Engineer: What surface of the target does the binder cover?

Analyst: A hydrophobic stretch of helices and the adjoining loops, which carry aromatic residues, prolines and several arginines. The target is a nitroreductase family deazaflavin-dependent oxidoreductase from Actinomycetes. Every structure and outcome here is computed, with binding judged from modelled interfaces rather than measured.

Engineer: The target sequence is: MFDGTRARRSPSPMARTRWHPPERFFNAANRLVRPLLRSRLHPLVSGRLMLLTYEGAKSGRTFAIPVAYYRPAPGEVWAFGARTGWMSNFRNRRTVRLRLRGREVRAEATAVEDREEVARLLEELVQRKGPGAIRDPFVGFPRDRHPTHEEAVAAADRVRIARFHLSAKR

The starting design, a 69-residue minibinder, is: MKKLKDMTEEELYDLMKELFNELENVVYKYFKSLIDEGEGSKDSKKYGKENASLFKKLVKAVKAFFKKS

Predicted structure:
């Protein structure tokens, strides 16, 4: 599941402009997945998707979006998204709520926007967790081998990383 | 195929699990084809149709499940 930001992309390096998934598909999918994540059916999806709840920086309104998540280390969660949209709310560190595997937890969220750092972090995650660890199609890594550096750099033109530091709460 | 209204909650849960697994794979192939080959390619059209079909089936199964609860 993906954010609602808009970016246009193509498969070539020269066409590495803003890309976004088709908005209509993700709006429909989110209308299905959001209630599932809040229900006893969450095990269908909560192994790969969490619900990110945050307040919009400009509007003050509360938003809740399903996003895929990754766990690079204990107490730390990552999500990938486009440069704009929900990701922009975390240029400064902010508290959010995550619904992870049926539990509500608070987290401090910050965005990694530097392209070189995004590429390095993507490579580090696969080095630690193995090929296929990143299943996000917009990262676009092969699932049967380690990505090349060029592939990580290309992915860093399409995605940014939100890092979530989970609160130590029982 | 057995009609959704005649399925038990357990049968519907298993169907939903199967549909989510299939959908995850087809969604990956669809978006990777958009990135690698561009919109309108043969593969992107194929996987786009499969996405729509699976999503429609999944919505129906979820609705059927909640009607029983």
């Amino acid at each position: 599941m993906f954010d609602g930001t808009r970016a246009r992309r193509s498969p070539s390096p020269m066409a590495r402009t803003r890309w976004h998934p088709p908005e209509r598909f993700f709006n429909a999918a989110n209308r299905l997945v959001r209630p599932l994540l809040r229900s006893r059916l969450h095990p269908l999806v909560s192994g790969r998707l969490m619900l990110l709840t945050y307040e919009g920086a400009k509007s003050g309104r509360t938003f809740a979006i399903p996003v895929a998540y990754y766990r690079p280390a204990p107490g730390e969660v990552w999500a990938f998204g486009a440069r704009t949209g929900w990701m922009s709310n975390f240029r400064n560190r902010r508290t959010v709520r995550l619904r992870l595997r049926g539990r509500e937890v608070r987290a401090e969220a910050t965005a990694v926007e530097d392209r070189e750092e995004v590429a390095r972090l993507l490579e580090e995650l696969v080095q630690r967790k193995g090929p296929g660890a990143i299943r996000d199609p917009f990262v676009g890594f092969p699932r049967d081998r380690h990505p090349t550096h060029e592939e990580a750099v290309a992915a860093a033109d399409r995605v940014r990383i939100a890092r979530f530091h989970l609160s130590a709460k029982r | 195929m057995k009609k959704l209204k005649d399925m038990t909650e357990e049968e519907l849960y298993d169907l939903m699990k199967e549909l989510f697994n299939e959908l995850e794979n087809v969604v990956y192939k669809y978006f990777k084809s958009l990135i690698d080959e561009g919109e309108g390619s043969k593969d992107s059209k194929k996987y786009g149709k499969e996405n729509a079909s699976l999503f429609k089936k999944l919505v129906k199964a979820v609705k059927a499940f909640f009607k029983k609860s």

What happens with arginine in place of the binder's Ile35 and glutamate in place of Asp36?

Analyst: That is predicted to improve binding, and it becomes the working design. Ile35, in the binder's first helix, lies against target Phe138 and Arg158. Arginine hydrogen-bonds to the backbone of target Pro137 and Gly140, which may outweigh having the like-charged Arg158 nearby. Position 36 has no steady contact either way.

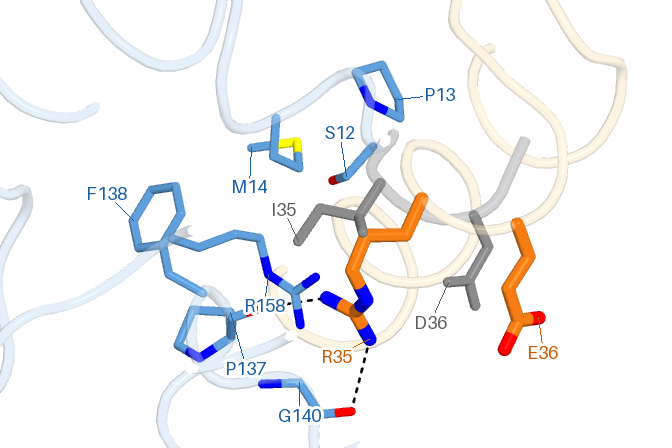
Arg35 and Glu36 near target Pro137, Gly140 and Arg158, with old side chains gray, new ones orange and target residues blue. These views use one predicted model apiece and draw its polar contacts as dashes; the description keeps to bonds found in a majority of the models.

Engineer: Now tryptophan in place of Tyr30, leucine in place of Phe55 and histidine in place of Phe65?

Analyst: This variant ranks higher and is the new working design. Tyr30 only grazes target Pro22, whereas the larger tryptophan ring covers Pro22 and Phe25. In the second helix, Leu55 keeps target Ala28 and Ala29 and trades Leu32 for Phe25. His65 keeps target Leu41 but leaves Arg40. Fuller burial of Phe25 plausibly helps, though no mutation is isolated.

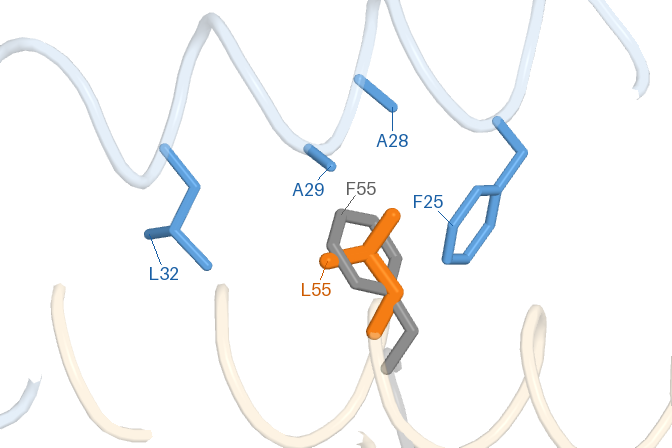
Leucine in place of Phe55, with target Phe25, Ala28, Ala29 and Leu32.

Engineer: Lysine in place of Leu34, isoleucine in place of Asn51 and asparagine in place of Phe66?

Analyst: The ranking is about level, so the working design stays. Lys34 gives up target Trp19, Asn66 hardly reaches target Leu41, and Ile51 meets target Phe25 as asparagine does. The lost contacts may be peripheral, or offset by Arg35 regaining its bond to target Gly140.

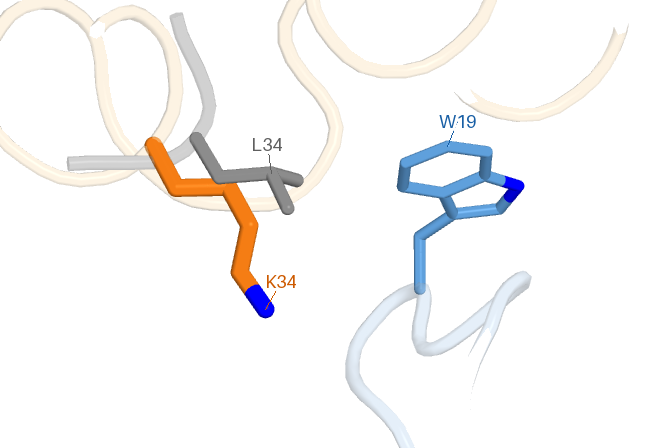
Lysine in place of Leu34, beside target Trp19.

Engineer: How about tyrosine in place of Arg35, threonine in place of Leu58 and glutamate in place of Phe66?

Analyst: Predicted binding is essentially unchanged, and none is kept. Tyr35 still rests on target Trp19 and Arg158, shedding both a backbone hydrogen bond and the like-charge pairing, which may cancel out. Thr58 sits against target Leu32, which leucine only brushes, and Glu66 leaves target Leu41.

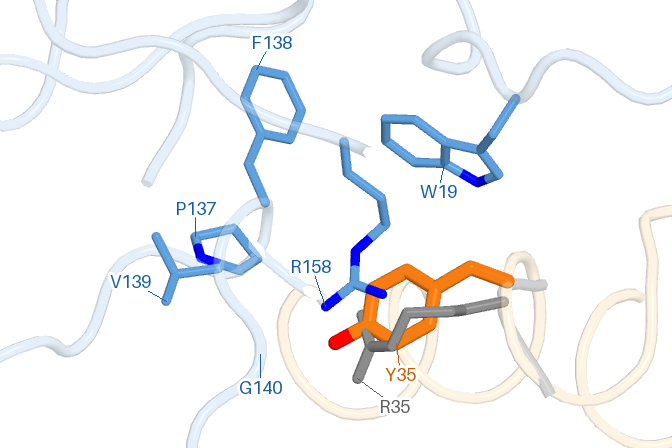
Tyrosine in place of Arg35, near target Trp19, Pro137 and Arg158.

Engineer: Isoleucine in place of Val27, threonine in place of Leu55 and glutamine in place of Leu58?

Analyst: The variant ranks far lower, with no reliable binding mode, and is dropped. In the working design Val27 sits between target Phe25 and Pro137, Leu55 covers Phe25, Ala28 and Ala29, and Leu58 is near Leu32. Two polar side chains on this oily face could be responsible, as could crowding at 27.

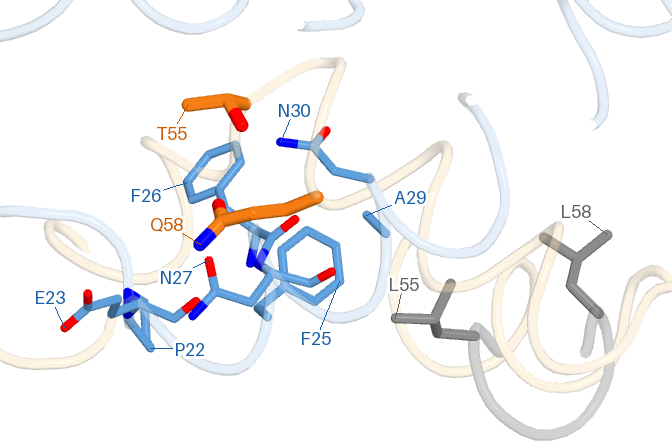
Thr55 and Gln58 overlaid on the working design's pose, near target Phe25, Phe26 and Ala29.

Engineer: Methionine in place of Leu34, proline in place of Glu39 and serine in place of Asn51?

Analyst: This is expected to be a stronger binder, and it takes over as the working design. In the binder's loop, Glu39 scarcely reaches target His20, while proline lies against target Trp19. Met34 keeps Trp19 too, and Ser51 keeps target Phe25. Proline rings pair well with aromatic faces and stiffen loops, a possible source of the shared gain.

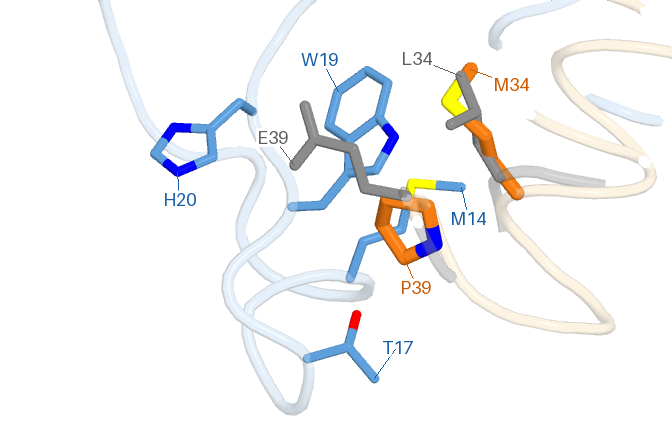
Met34 and Pro39 beside target Trp19 and His20.

Engineer: Alanine in place of Met16 and isoleucine in place of Val62?

Analyst: It ranks much the same and is not adopted. Ala16 still touches target Leu44, and Ile62 meets target Leu32 and Leu36 just as valine does. Both positions seem to allow some range of hydrophobic size.

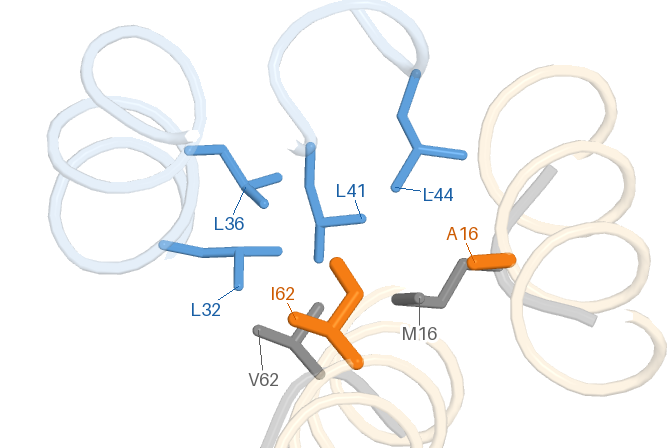
Ala16 and Ile62 with target Leu32, Leu36 and Leu44.

Engineer: What about aspartate in place of Lys29, glutamate in place of Lys56 and leucine in place of Phe66?

Analyst: No real change in binding is predicted, so the working design stands. Positions 29 and 56 have no steady target contact with either charge. Leu66 lets go of target Leu41, again suggesting that this contact is dispensable.

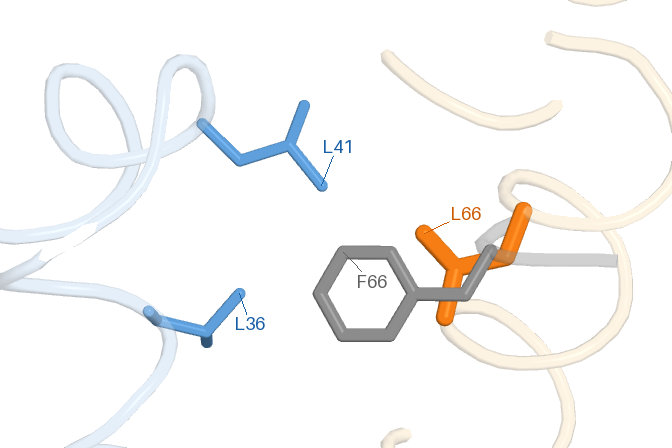
Leucine in place of Phe66, near target Leu36 and Leu41.

Engineer: Arginine in place of Glu9, isoleucine in place of Phe20 and phenylalanine in place of Tyr28?

Analyst: These rank about even and are left behind. Glu9 has no steady partner by now, and Arg9 brings like charge near target Arg40. Ile20 retains target Leu44 but loses Leu36 and Val45. Lacking a hydroxyl, Phe28 forfeits the hydrogen bond to target Phe141's backbone, but adds Pro137 and Gly140 to its Arg143 contact, perhaps compensating.

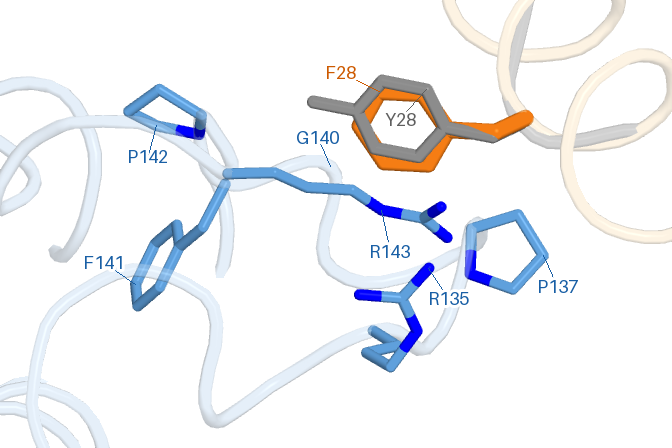
Phenylalanine in place of Tyr28, with target Pro137, Gly140, Phe141 and Arg143.

Engineer: Histidine in place of Leu23, glutamine in place of Tyr28 and glutamate in place of Arg35?

Analyst: Together they are predicted to impair binding severely, and the variant, which has no dependable pose, is discarded. It removes the leucine on target Phe25, the ring on Arg143 and the arginine bonded to the target's loop backbone. Glutamate might seem suited to target Arg158, but it cannot donate those hydrogen bonds. Which loss matters most is unclear.

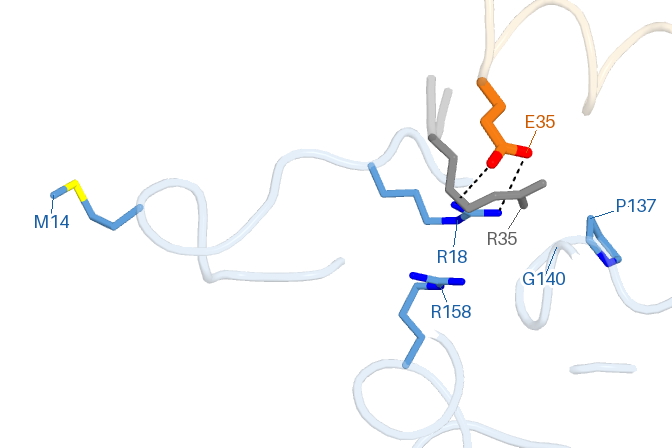
Glutamate in place of Arg35, near target Pro137, Gly140 and Arg158.

Engineer: Tyrosine in place of Phe20, proline in place of Tyr28 and tyrosine in place of Phe66?

Analyst: A much weaker binder is expected, with no credible placement, so these go no further. Proline probably disrupts the first helix while removing the ring on target Arg143. Tyr20 would bring a hydroxyl among target Leu36, Leu44 and Val45. Position 66, by target Leu41, has been tolerant and is a less likely cause.

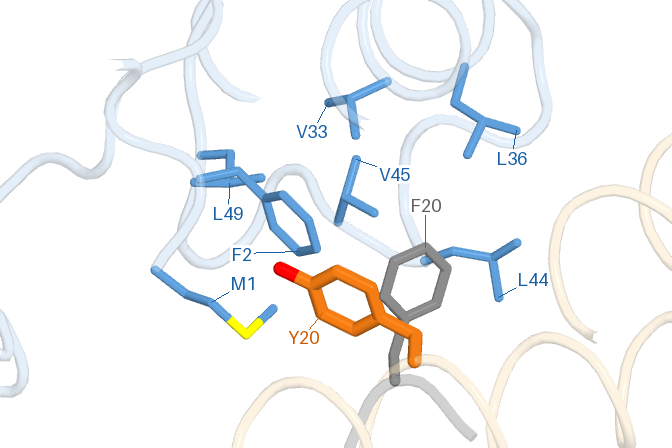
Tyrosine in place of Phe20, near target Leu36, Leu44 and Val45.

Engineer: Aspartate in place of Phe20 and tyrosine in place of Trp30?

Analyst: The pair is predicted to destabilize the complex greatly and is rejected. No trustworthy pose emerges. Tyr30 would cover less of target Pro22 and Phe25, but the starting design docks with it. That points toward Asp20, a charge that would be costly to bury among target Leu36, Leu44 and Val45.

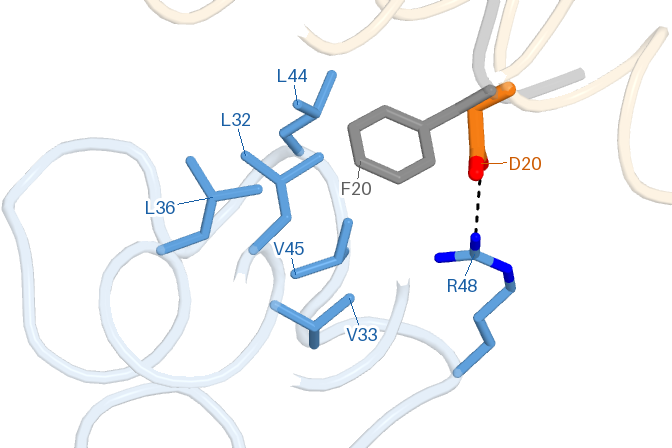
Aspartate in place of Phe20, near target Leu36, Leu44 and Val45.

Engineer: Threonine in place of Phe31, leucine in place of Met34 and proline in place of Arg35?

Analyst: This ranks far below the working design, which stays. Phe31 normally nestles among target Trp19, Pro22, Phe26, Pro137 and Phe138. Here the binder shifts: Thr31 meets target Val67, Leu34 meets Ile65, and Thr31 and Pro35 make backbone hydrogen bonds with Trp86. Losing the ring and putting proline in the helix could each unseat it.

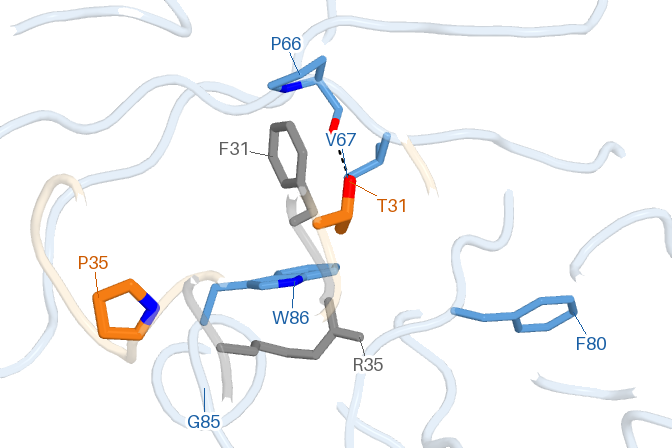
Thr31 and Pro35 near target Val67 and Trp86, with the old binder overlaid on the variant's pose.

Engineer: Leucine in place of Phe20, phenylalanine in place of Leu23 and methionine in place of Leu55?

Analyst: They are predicted to impair binding and are not kept. Leu20 loses target Leu36, Phe23 stays on target Phe25, and Met55 adds target Leu32. Meanwhile binder Phe31 slips off target Pro22 and Phe26. Since isoleucine at 20 is tolerated in another variant, that slip, perhaps caused by bulk at 23, is the likelier explanation.

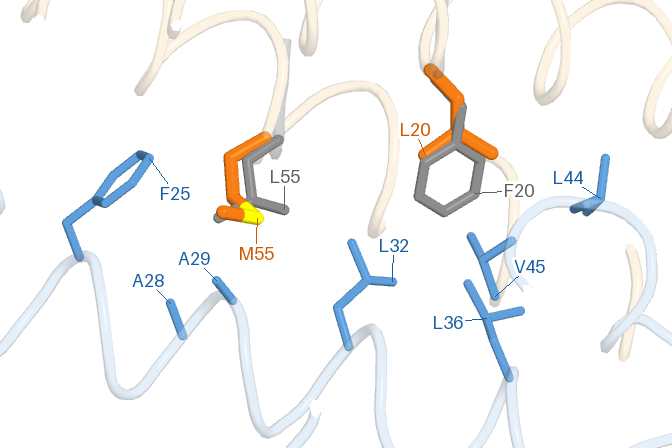
Met55 and Leu20 with target Phe25, Leu32, Leu36 and Leu44.

Engineer: Aspartate in place of Glu24, arginine in place of Ser51 and alanine in place of Leu55?

Analyst: The result ranks lower, so the working design holds. Asp24 forms salt bridges with target Arg48, Arg135 and Arg143, where glutamate pairs only with Arg135, and Arg51 keeps target Phe25. But Ala55 loses Phe25, Ala28 and Ala29. Extra salt bridges apparently do not make up for lost hydrophobic packing here.

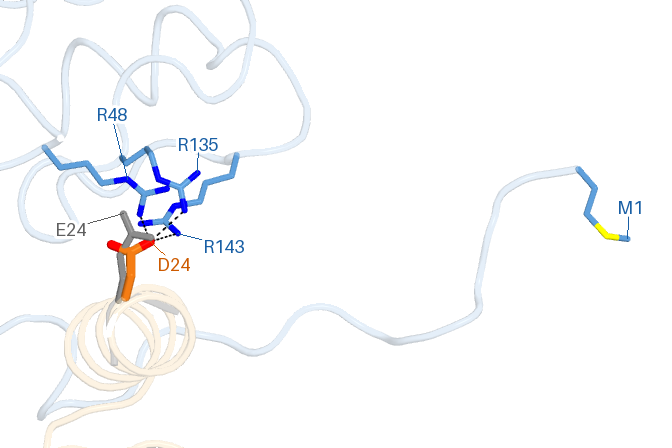
Aspartate in place of Glu24, with target Arg48, Arg135 and Arg143.

Engineer: Tyrosine in place of Leu23, leucine in place of Met34 and tyrosine in place of Arg35?

Analyst: This is expected to be a weaker binder and is set aside. Tyr23 keeps target Phe25, Leu34 keeps Trp19, and Tyr35 swaps arginine's hydrogen bonds for ones to Arg158 and the Phe138 backbone. Leu34 and Tyr35 are both tolerated earlier, so suspicion falls on another ring at 23. Binder Phe31 again leaves target Pro22, and Leu55 leaves Phe25.

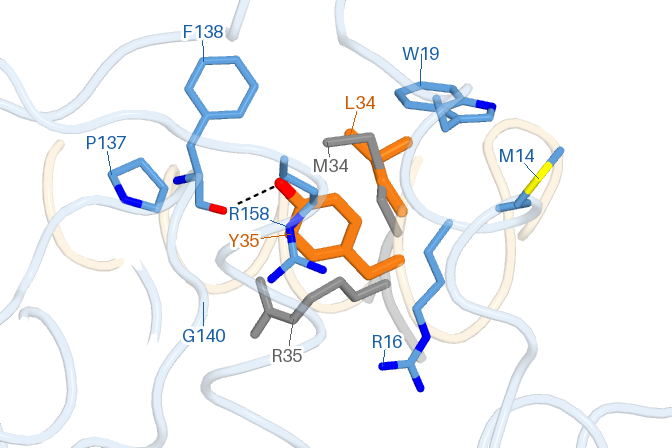
Tyr35 and Leu34 with target Trp19, Phe138 and Arg158.

Engineer: Phenylalanine in place of Leu58, threonine in place of Val62 and lysine in place of Phe66?

Analyst: Predicted binding holds about steady, and the working design is retained. Both 58 and 62 stay on target Leu32, and Phe58 picks up target Leu36 as Thr62 releases it, possibly an even trade. Lys66 drops target Leu41.

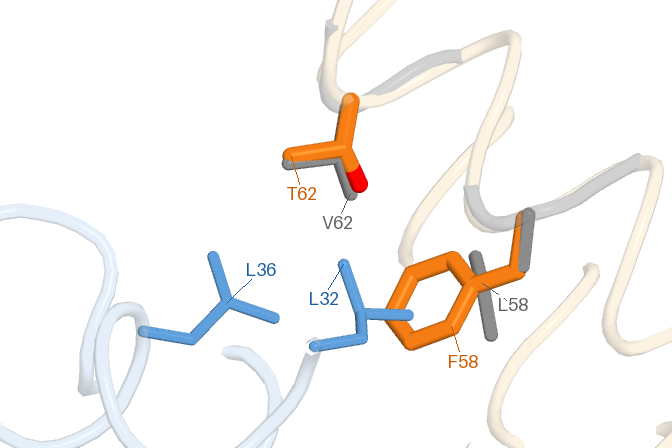
Thr62 and Phe58 with target Leu32 and Leu36.

Engineer: Lysine in place of Phe20, leucine in place of Glu24 and phenylalanine in place of Leu55?

Analyst: The complex is predicted to be strongly destabilized, with no convincing pose, and nothing carries forward. Lys20 would put charge against target Leu36, Leu44 and Val45, while Leu24 cannot pair with target Arg135. Those are likelier causes than Phe55, which the starting design accommodates by target Ala28 and Ala29.

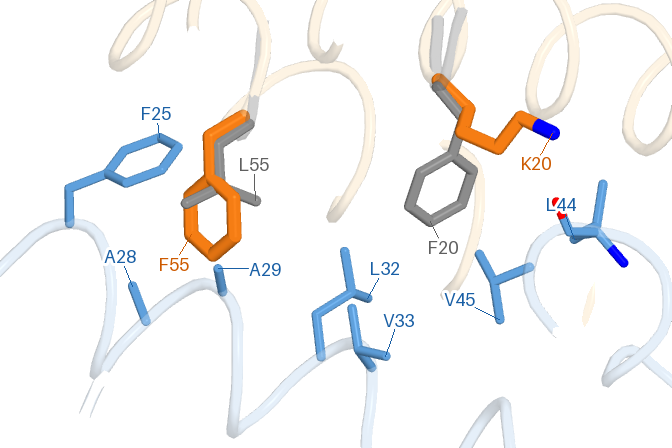
Phe55 and Lys20 overlaid on the working design's pose, near target Ala28, Ala29, Leu44 and Val45.

Engineer: Glutamate in place of Phe31, asparagine in place of Pro39 and valine in place of Leu55?

Analyst: It ranks far lower and is not taken up. Glu31 keeps target Trp19 and Pro137 but loses Pro22, Phe26 and Phe138. Asn39 leaves Trp19, and the shorter Val55 reaches only target Phe25. Charge in the aromatic pocket probably hurts, though all three lose packing.

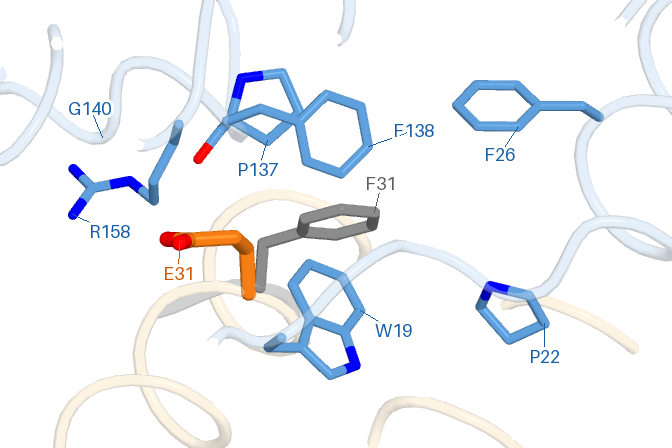
Glutamate in place of Phe31, among target Trp19, Pro22, Phe26, Pro137 and Phe138.

Engineer: Which design comes out best overall?

Analyst: The working design, which differs from the start by Trp30, Met34, Arg35, Glu36, Pro39, Ser51, Leu55 and His65. It ranks far higher than the start, and its interface is predicted with confidence.

Its sequence is: MKKLKDMTEEELYDLMKELFNELENVVYKWFKSMREEGPGSKDSKKYGKESASLLKKLVKAVKAHFKKS

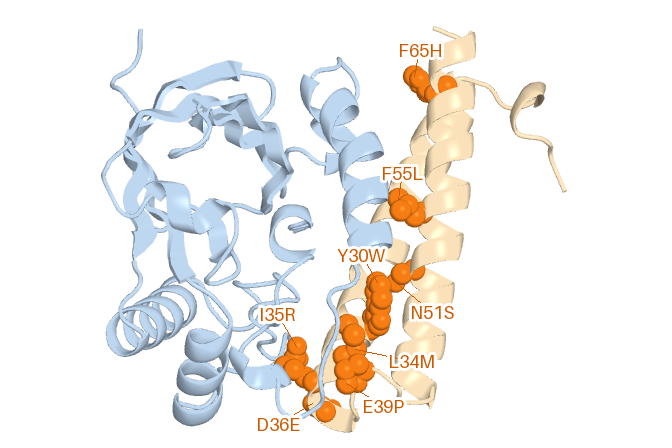
The final complex, with the target pale blue, the binder pale orange and side chains that differ from the start as orange spheres.

Engineer: So what does this target want from a binder?

Analyst: Every variant combines mutations, so individual roles are inferred. The predictions favor an aromatic ring at binder position 31, in the pocket around target Trp19, Phe26 and Phe138, and a hydrophobic residue at 20, by target Leu44. Around target Phe25 they favor Leu23, Val27, Trp30 and a leucine-sized side chain at 55, with Met34 and Pro39 against target Trp19. Along the target's arginine-bearing loop, they favor an acid at 24, a ring at 28 and a hydrogen-bond donor such as arginine at 35. Binder positions 16, 29, 56 and 66 look forgiving. The things to avoid are charge at 20 or 31, proline within the first helix, aromatic bulk at 23, and small or polar side chains at 55.